User: The target is molybdenum cofactor guanylyltransferase from Actinomycetota, possibly just one domain of it: MGRDKATTTLEGRTLFDWVYTALSQVVPEVVVAGRQAIQGVRSVPDTLAGGRGPSAGIITGLMEAKGRSILVVAVDQPWVRPATLAALLDVRPQPATPLDGRLQVTCSTYTPRCIPILEEAARKEGSLQPVIPQLEGTAIPPEHWRSWGEDGRSWFSVDTPGDLQEGRSRYGTPGAR

The starting design is a 63-residue minibinder: MELRIYIKPLEGGRPDEYVIIIEYGNYEIVILIIDGKAYIIIRETDPDDPDNFTNKYIFLDLR

Here is the predicted structure of the unmutated complex.
């Protein structure tokens, strides 16, 4: 699964390229956690071997940020909007996580104080859903993130070829706004 | 080799929570002190290629 996502393309660009481009518009530095080096992009290995879900990559990113908060976007979310990311960065308290049926833990901010809780969750469970409430951040309701012009595209994940086709049908070409 | 040490507060952290950054030659050591624990990266960078490095991660309970 993971290596297939890294090489999957959409409109002639990898899913990663779409995500990287969006992040680059709103933050001064982009780091890729838990993957082999991508040319021109600093990448780091995950901190927890065998971990399930995104918590290992989030912890790695927080450690690499050297005491700063981070903005996390999964590499399989090519429709992520820069405007949504800019809005997320302004929400307090952090972590700021959109709620769309469920908490969108891979399109969210995180603080260094999240690390101990994420670490314990990574060892015990594969899911971040039950962990996010323990982080004492903001769950951003639909009426709030819709006011940013967001329609859910920013956290639409591509796991299968069917997901790619569905995303194209719903949202068209990535990279808008 | 030049030794540099920086100590900074964690963003959003409590007053007793820090990041410590140690630079020594081609090594960088980053220590995050959070809630009685230390989260450490030791990075060794190839002196001839700054994109070629290795990381070692150490998690400690300081209590």
């Amino acid at each position: 699964m993971g290596r297939d996502k890294a090489t999957t393309t959409l409109e002639g660009r990898t899913l990663f390229d779409w995500v990287y481009t969006a992040l680059s518009q709103v933050v001064p530095e982009v780091v890729v956690a838990g993957r082999q080096a991508i040319q021109g992009v600093r990448s780091v290995p995950d901190t927890l071997a065998g971990g399930r879900g995104p918590s290992a990559g989030i912890i790695t990113g927080l450690m690499e940020a050297k005491g700063r908060s981070i903005l996390v976007v999964a590499v399989d979310q090519p429709w992520v909007r820069p405007a949504t990311l800019a809005a997320l960065l302004d929400v307090r308290p952090q972590p700021a996580t959109p709620l769309d049926g469920r908490l969108q833990v891979t399109c969210s901010t995180y603080t260094p104080r999240c690390i101990p809780i994420l670490e314990e969750a990574a060892r015990k469970e594969g899911s971040l859903q039950p962990v996010i409430p323990q982080l004492e951040g903001t769950a951003i309701p639909p009426e709030h993130w819709r006011s940013w012009g967001e329609d859910g595209r920013s956290w639409f994940s591509v796991d299968t070829p069917g997901d790619l086709q569905e995303g194209r049908s719903r949202y068209g070409t990535p990279g808008a706004r | 080799m030049e030794l540099r040490i920086y100590i900074k507060p964690l963003e959003g952290g409590r007053p007793d929570e820090y990041v410590i950054i140690i630079e020594y030659g081609n090594y960088e050591i980053v220590i995050l002190i959070i809630d009685g624990k230390a989260y450490i990266i030791i990075r060794e960078t190839d002196p001839d290629d700054p994109d070629n490095f290795t990381n070692k991660y150490i998690f400690l309970d300081l209590r």

How does it sit on the target?

Expert: It lays a beta sheet across the target's helical M63, E64, I115, P116 and E119 and the neighboring loops. Binder L32, I34, Y39, I41 and F59 form a largely nonpolar center. Binder E11 hydrogen-bonds to the backbone of target G67 and S69, while binder E17, E28 and R43 form salt bridges with target R113, K66 and E64, respectively. All the structures and outcomes here are computational predictions about the interface, not measurements.

User: What happens with E17Q, V19I, I34L and R43K together?

Expert: This mutant scores far below the start. It has no reliable pose, so its contacts are unknown. E17Q removes the charge that pairs with target R113, and the others alter side chains that meet target K66, P116 and E64, but no single replacement can be blamed.

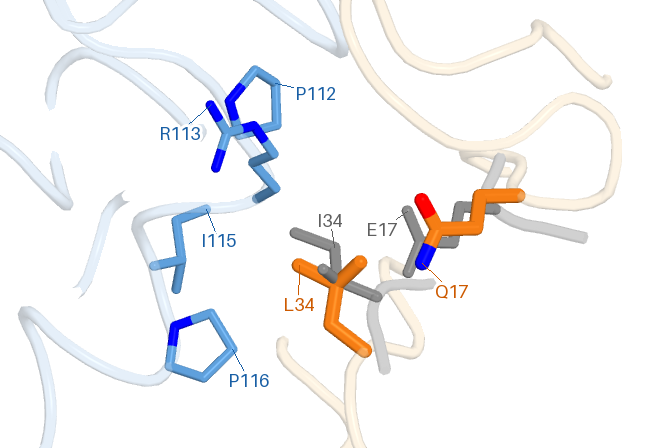
I34L and E17Q near target P112, R113, I115 and P116, with old side chains gray, new ones orange and target residues blue. Each close-up shows one of several predicted models, with close polar atoms joined by dashes; the discussion ignores those that don't recur across predictions.

User: What about F59V, in the binder's fifth strand?

Expert: Computed binding goes up, making this the current lead. The phenylalanine lies against target M63 and E119, whereas valine only grazes E119. Binder Y39 loses its hydrogen bond to E119, but binder F53 gains contact with target P45, and binder Y57 with target L48. The smaller side chain may let this strand settle closer.

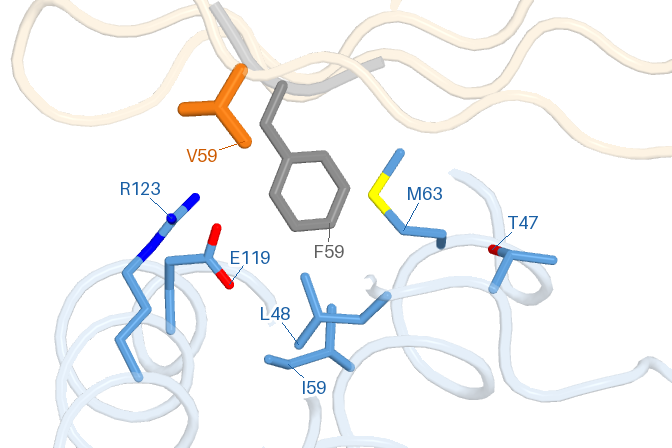
F59V with target L48, M63 and E119.

User: And K8G, in the first strand?

Expert: It is predicted to bind more tightly and joins F59V in the current lead. Neither lysine nor glycine steadily touches the target, and binder L10 loses contact with target G67, so the contacts don't explain the gain.

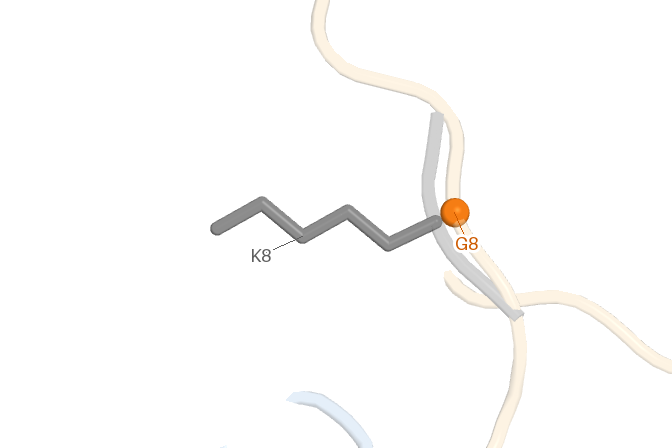
K8G, with no target residue close enough to draw.

User: How does I41R fare, in the fourth strand?

Expert: It scores about level with the current lead and is not kept. Isoleucine rests on target T47 and M63. Arginine instead forms a salt bridge with target E64, but also approaches the positive target K66. The new attraction may be offset by repulsion and lost packing.

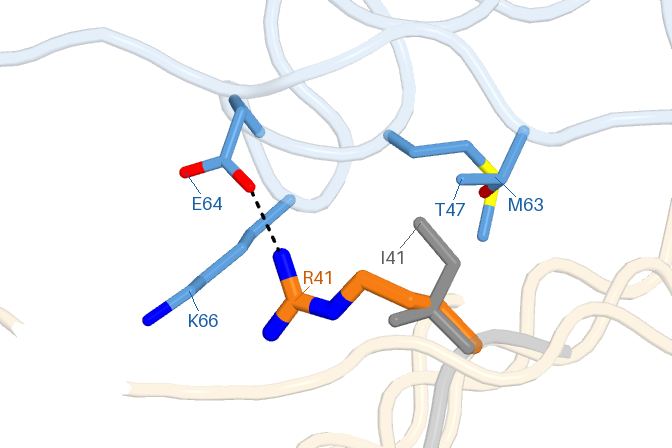
I41R with target T47, M63, E64 and K66.

User: What does V59F do?

Expert: Restoring phenylalanine is computed to be unfavorable. The ring reaches target L48, M63 and E119, and binder Y39 regains its hydrogen bond. However, binder I41, F53 and Y57 lose contact with target T47, P45 and L48, respectively. Bulk here seems to cost the neighbors their fit.

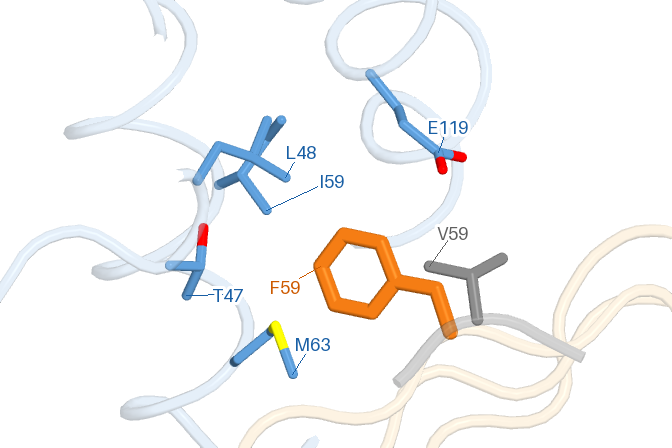
V59F with target T47, L48, M63 and E119.

User: What about E28P, L32F, Y39F and N55R together?

Expert: Computed binding drops sharply, and the placement is too uncertain to read contacts from. E28P removes the partner of target K66 and puts proline in a strand, which could disrupt the sheet. L32F adds bulk by target M63, Y39F removes a hydroxyl near target E119, and N55R adds charge near target T47. Their effects can't be separated.

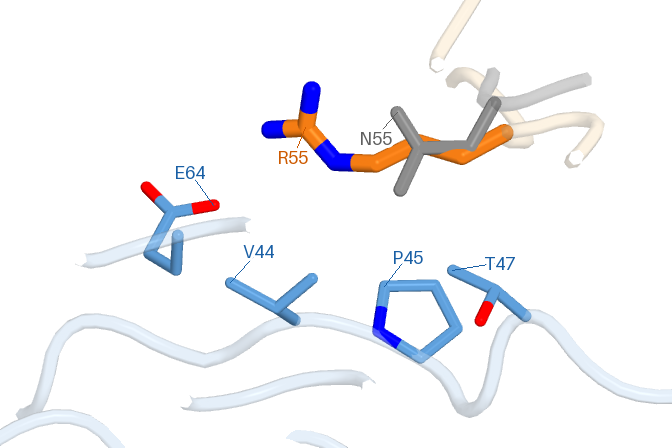
N55R near target V44, P45, T47 and E64, with the mutant laid onto the earlier design's pose.

User: And E11D, L32I, I41R and N55D together?

Expert: This mutant scores above the current lead and takes its place. Binder D11 preserves the hydrogen bonds to target G67 and S69. Binder I32 adds target I115 to its M63 contact, R41 trades packing for a salt bridge with target E64, and D55 only brushes the target. Binder V30 gains contact with M63, while binder Y39 loses it. I41R alone makes little difference on the previous lead, so credit stays with the set.

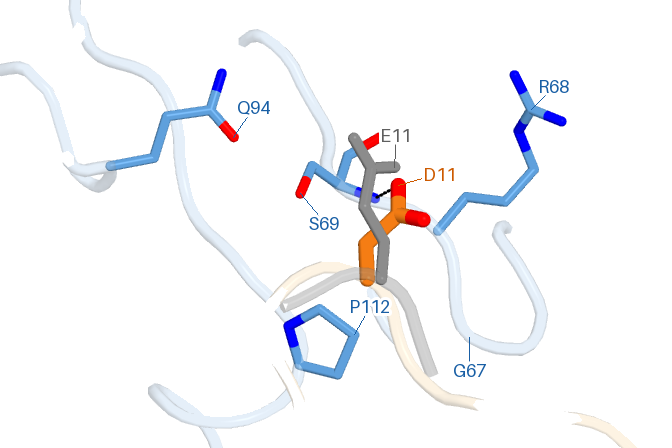
E11D with target G67, R68 and S69.

User: What happens with D11G, in the binder's loop?

Expert: It is predicted to diminish binding. Aspartate hydrogen-bonds with the backbone of target G67 and S69 and lies against R68. Glycine loses those bonds and just skims target G67 and R113. Even the backbone-to-backbone bond goes, suggesting that the side chain helps hold the loop in place.

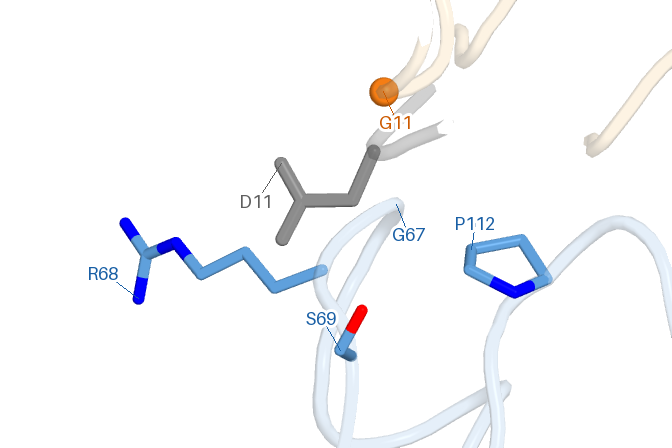
D11G with target G67, R68 and S69.

User: How about R41K?

Expert: Computed binding is essentially unchanged, and arginine stays. Lysine keeps the salt bridge with target E64, touches target M63 and no longer crowds target K66. Either positive side chain appears to serve.

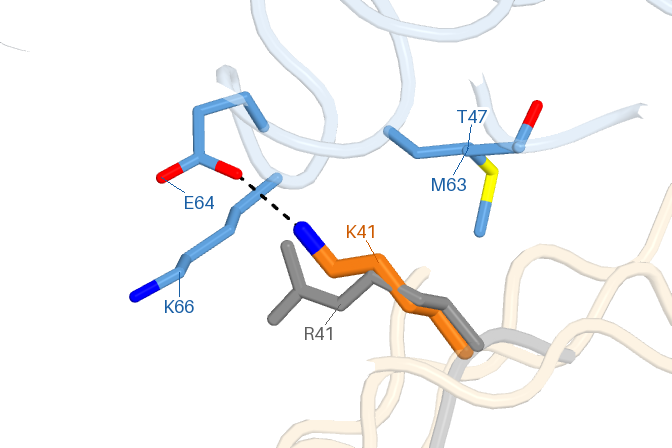
R41K with target M63, E64 and K66.

User: What does I32T do, in the third strand?

Expert: The mutant is predicted to bind more weakly. Isoleucine spans target M63 and I115, but threonine reaches only I115. A smaller, polar side chain probably covers this hydrophobic patch less well.

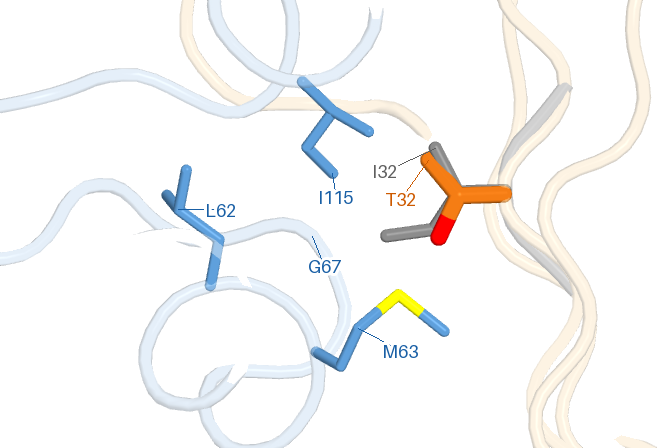
I32T with target L62, M63 and I115.

User: And V19F, in the second strand?

Expert: It scores below the current lead. Both side chains rest on target K66 and G67, and binder D11 even gains a hydrogen bond to target S69. The contacts offer no clear cause, though the ring may be too bulky against this loop.

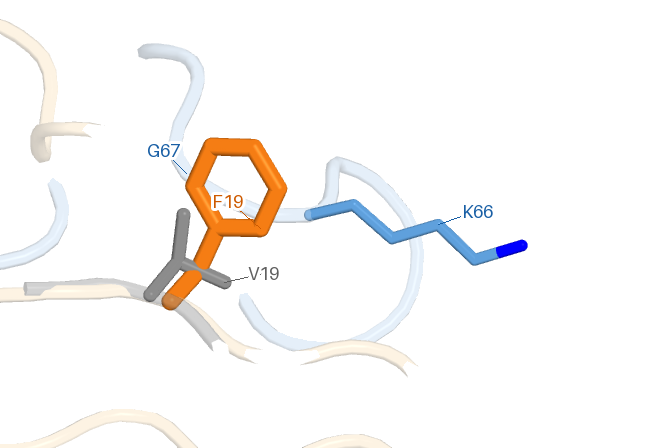
V19F with target K66 and G67.

User: What about G13N, V19F, D35A and F53Y together?

Expert: The set is computed to be strongly unfavorable. Binder N13 loses glycine's faint touch on target R113, and F19 keeps valine's partners. Binder A35 touches target P116 but gives up aspartate's salt bridge with R113. Binder Y53 exchanges packing on target V44 and P45 for a hydrogen bond to the backbone of target S43. V19F alone costs less, so the others probably add to the loss.

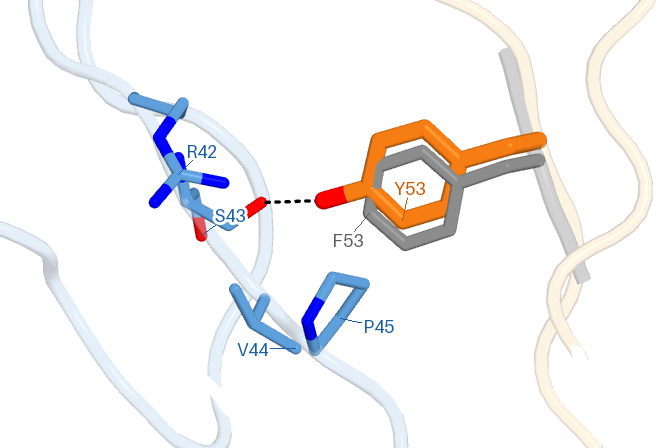
F53Y with target R42, S43, V44 and P45.

User: How does I34A fare, in the third strand?

Expert: Computed binding goes down. Isoleucine sits against target R113 and P116, while alanine hardly reaches P116. It seems too short to cover the nonpolar surface of that proline and the arginine's stem.

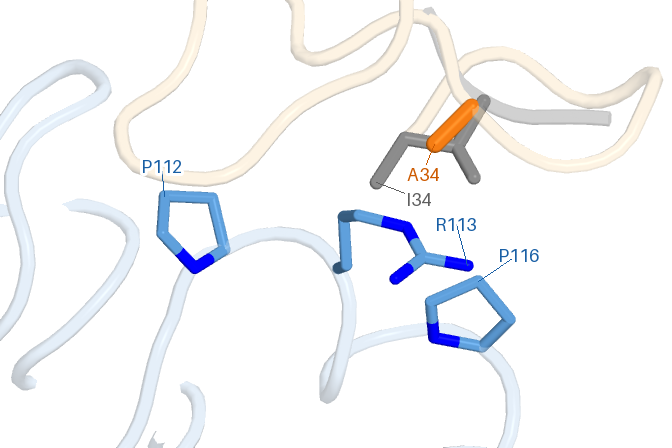
I34A with target P112, R113 and P116.

User: And I34R?

Expert: This one is predicted to bind much more weakly. Arginine keeps both contacts and adds a hydrogen bond to the backbone of target R113, but binder E17 loses its salt bridge with that residue. A long, positive side chain beside R113 may disturb the pairing, so reach alone appears insufficient.

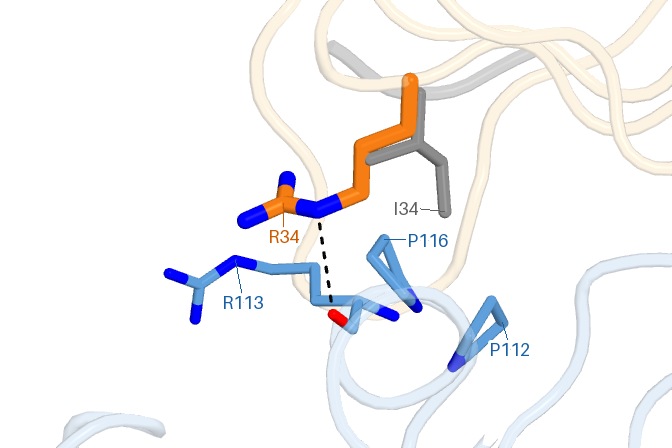
I34R with target P112, R113 and P116.

User: What happens with Y57I, in the fifth strand?

Expert: It scores below the current lead. Isoleucine keeps tyrosine's contact with target L48 and adds T47, while binder K37 and Y39 gain polar bonds to target E119. Binder V30 loses target M63, but with so many gains, the contacts leave the decline unexplained.

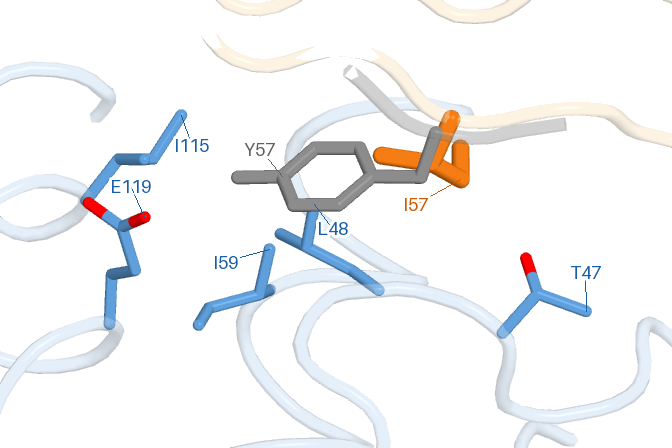
Y57I with target T47, L48 and E119.

User: What about D11L?

Expert: The replacement is predicted to diminish binding. Leucine retains the backbone bond with target G67 and the packing on R68 and S69, but cannot reproduce aspartate's hydrogen bond to the S69 backbone. Glycine lacks that bond too, which points to a need for a polar acceptor here.

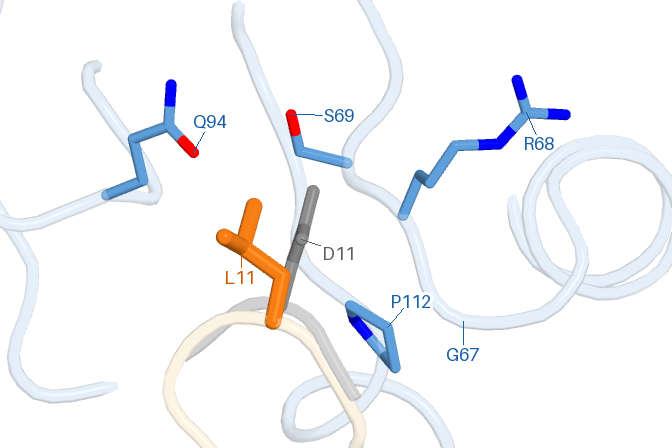
D11L with target G67, R68 and S69.

User: And V19K, I34E, R41Q and D55Q together?

Expert: Computed binding falls a long way. Binder K19, Q41 and Q55 gain hydrogen bonds to the target's K66 backbone, T47 and P45 backbone, respectively, but Q41 loses the salt bridge with target E64. Binder E34 keeps isoleucine's partners. Putting charges at two formerly nonpolar contacts may outweigh the new bonds, though no replacement is isolated.

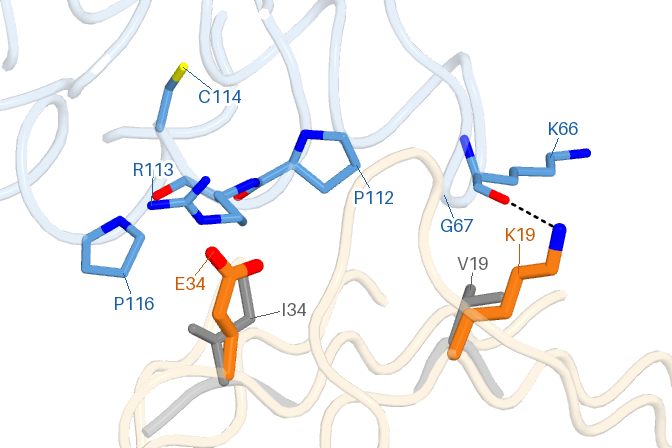
I34E and V19K with target K66, G67, R113 and P116.

User: How do D11H, E17K, V19Y and I32Q fare together?

Expert: They score far below the current lead, with no dependable pose. The set removes the aspartate that bonds to target S69, reverses the charge facing target R113, adds bulk by target G67 and puts a polar group by target M63. Any of these could contribute.

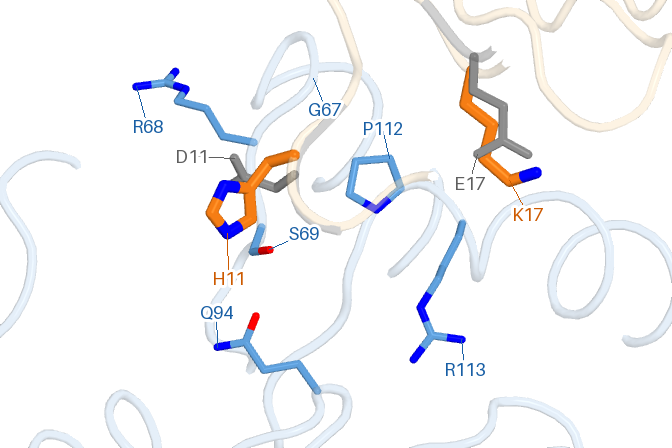
D11H and E17K near target G67, R68, S69 and R113.

User: What does R14Y do, in the binder's loop?

Expert: Computed binding holds roughly steady, so it is not carried forward. Tyrosine replaces a like-charge encounter with target R113 by packing against it, while binder I34 loses its R113 contact. The changes may cancel.

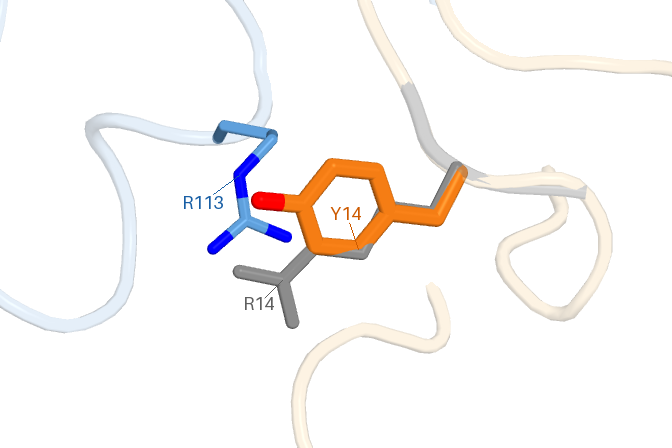
R14Y with target R113.

User: Which design is best overall, and what does this target want?

Expert: The best carries K8G, E11D, L32I, I41R, N55D and F59V, and scores far above the start, with a confidently predicted interface: MELRIYIGPLDGGRPDEYVIIIEYGNYEIVIIIIDGKAYIRIRETDPDDPDNFTDKYIVLDLR

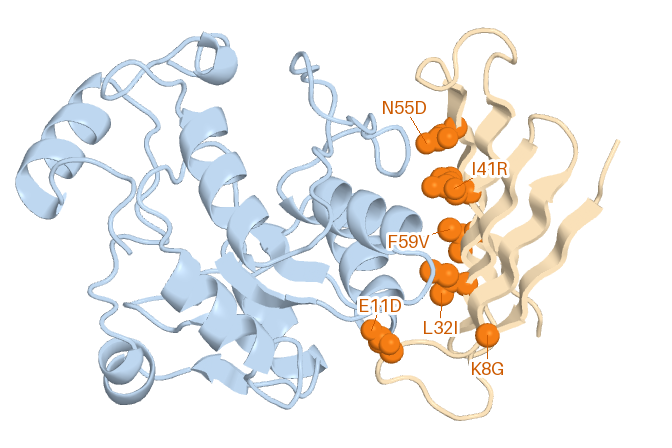
The final complex, with the target pale blue, the binder pale orange and side chains that differ from the start as orange spheres.

Expert: The predictions favor a compact hydrophobic center, with binder I32 on target M63 and I115, and binder I34 on target R113 and P116. Binder position 11 suits an acidic side chain that accepts a hydrogen bond from the target's S69 backbone. Valine is preferred to phenylalanine at binder positions 19 and 59, and tyrosine to isoleucine at 57. Glycine is favored at binder position 8, for unclear reasons.

Around that center, binder E17 and D35 pair with target R113, binder E28 with target K66, and binder R41 and R43 with target E64. Binder Y39 covers target I115, P116 and E119, and binder F53 covers target V44 and P45. Most of these are never changed alone, so their importance is less certain. Binder position 41 tolerates arginine or lysine, and 14 arginine or tyrosine.

The predictions argue against shrinking binder 32 or 34, placing a positive charge at 34, removing the acceptor at 11, or crowding 19 and 59 with aromatic rings, even when a replacement adds contacts.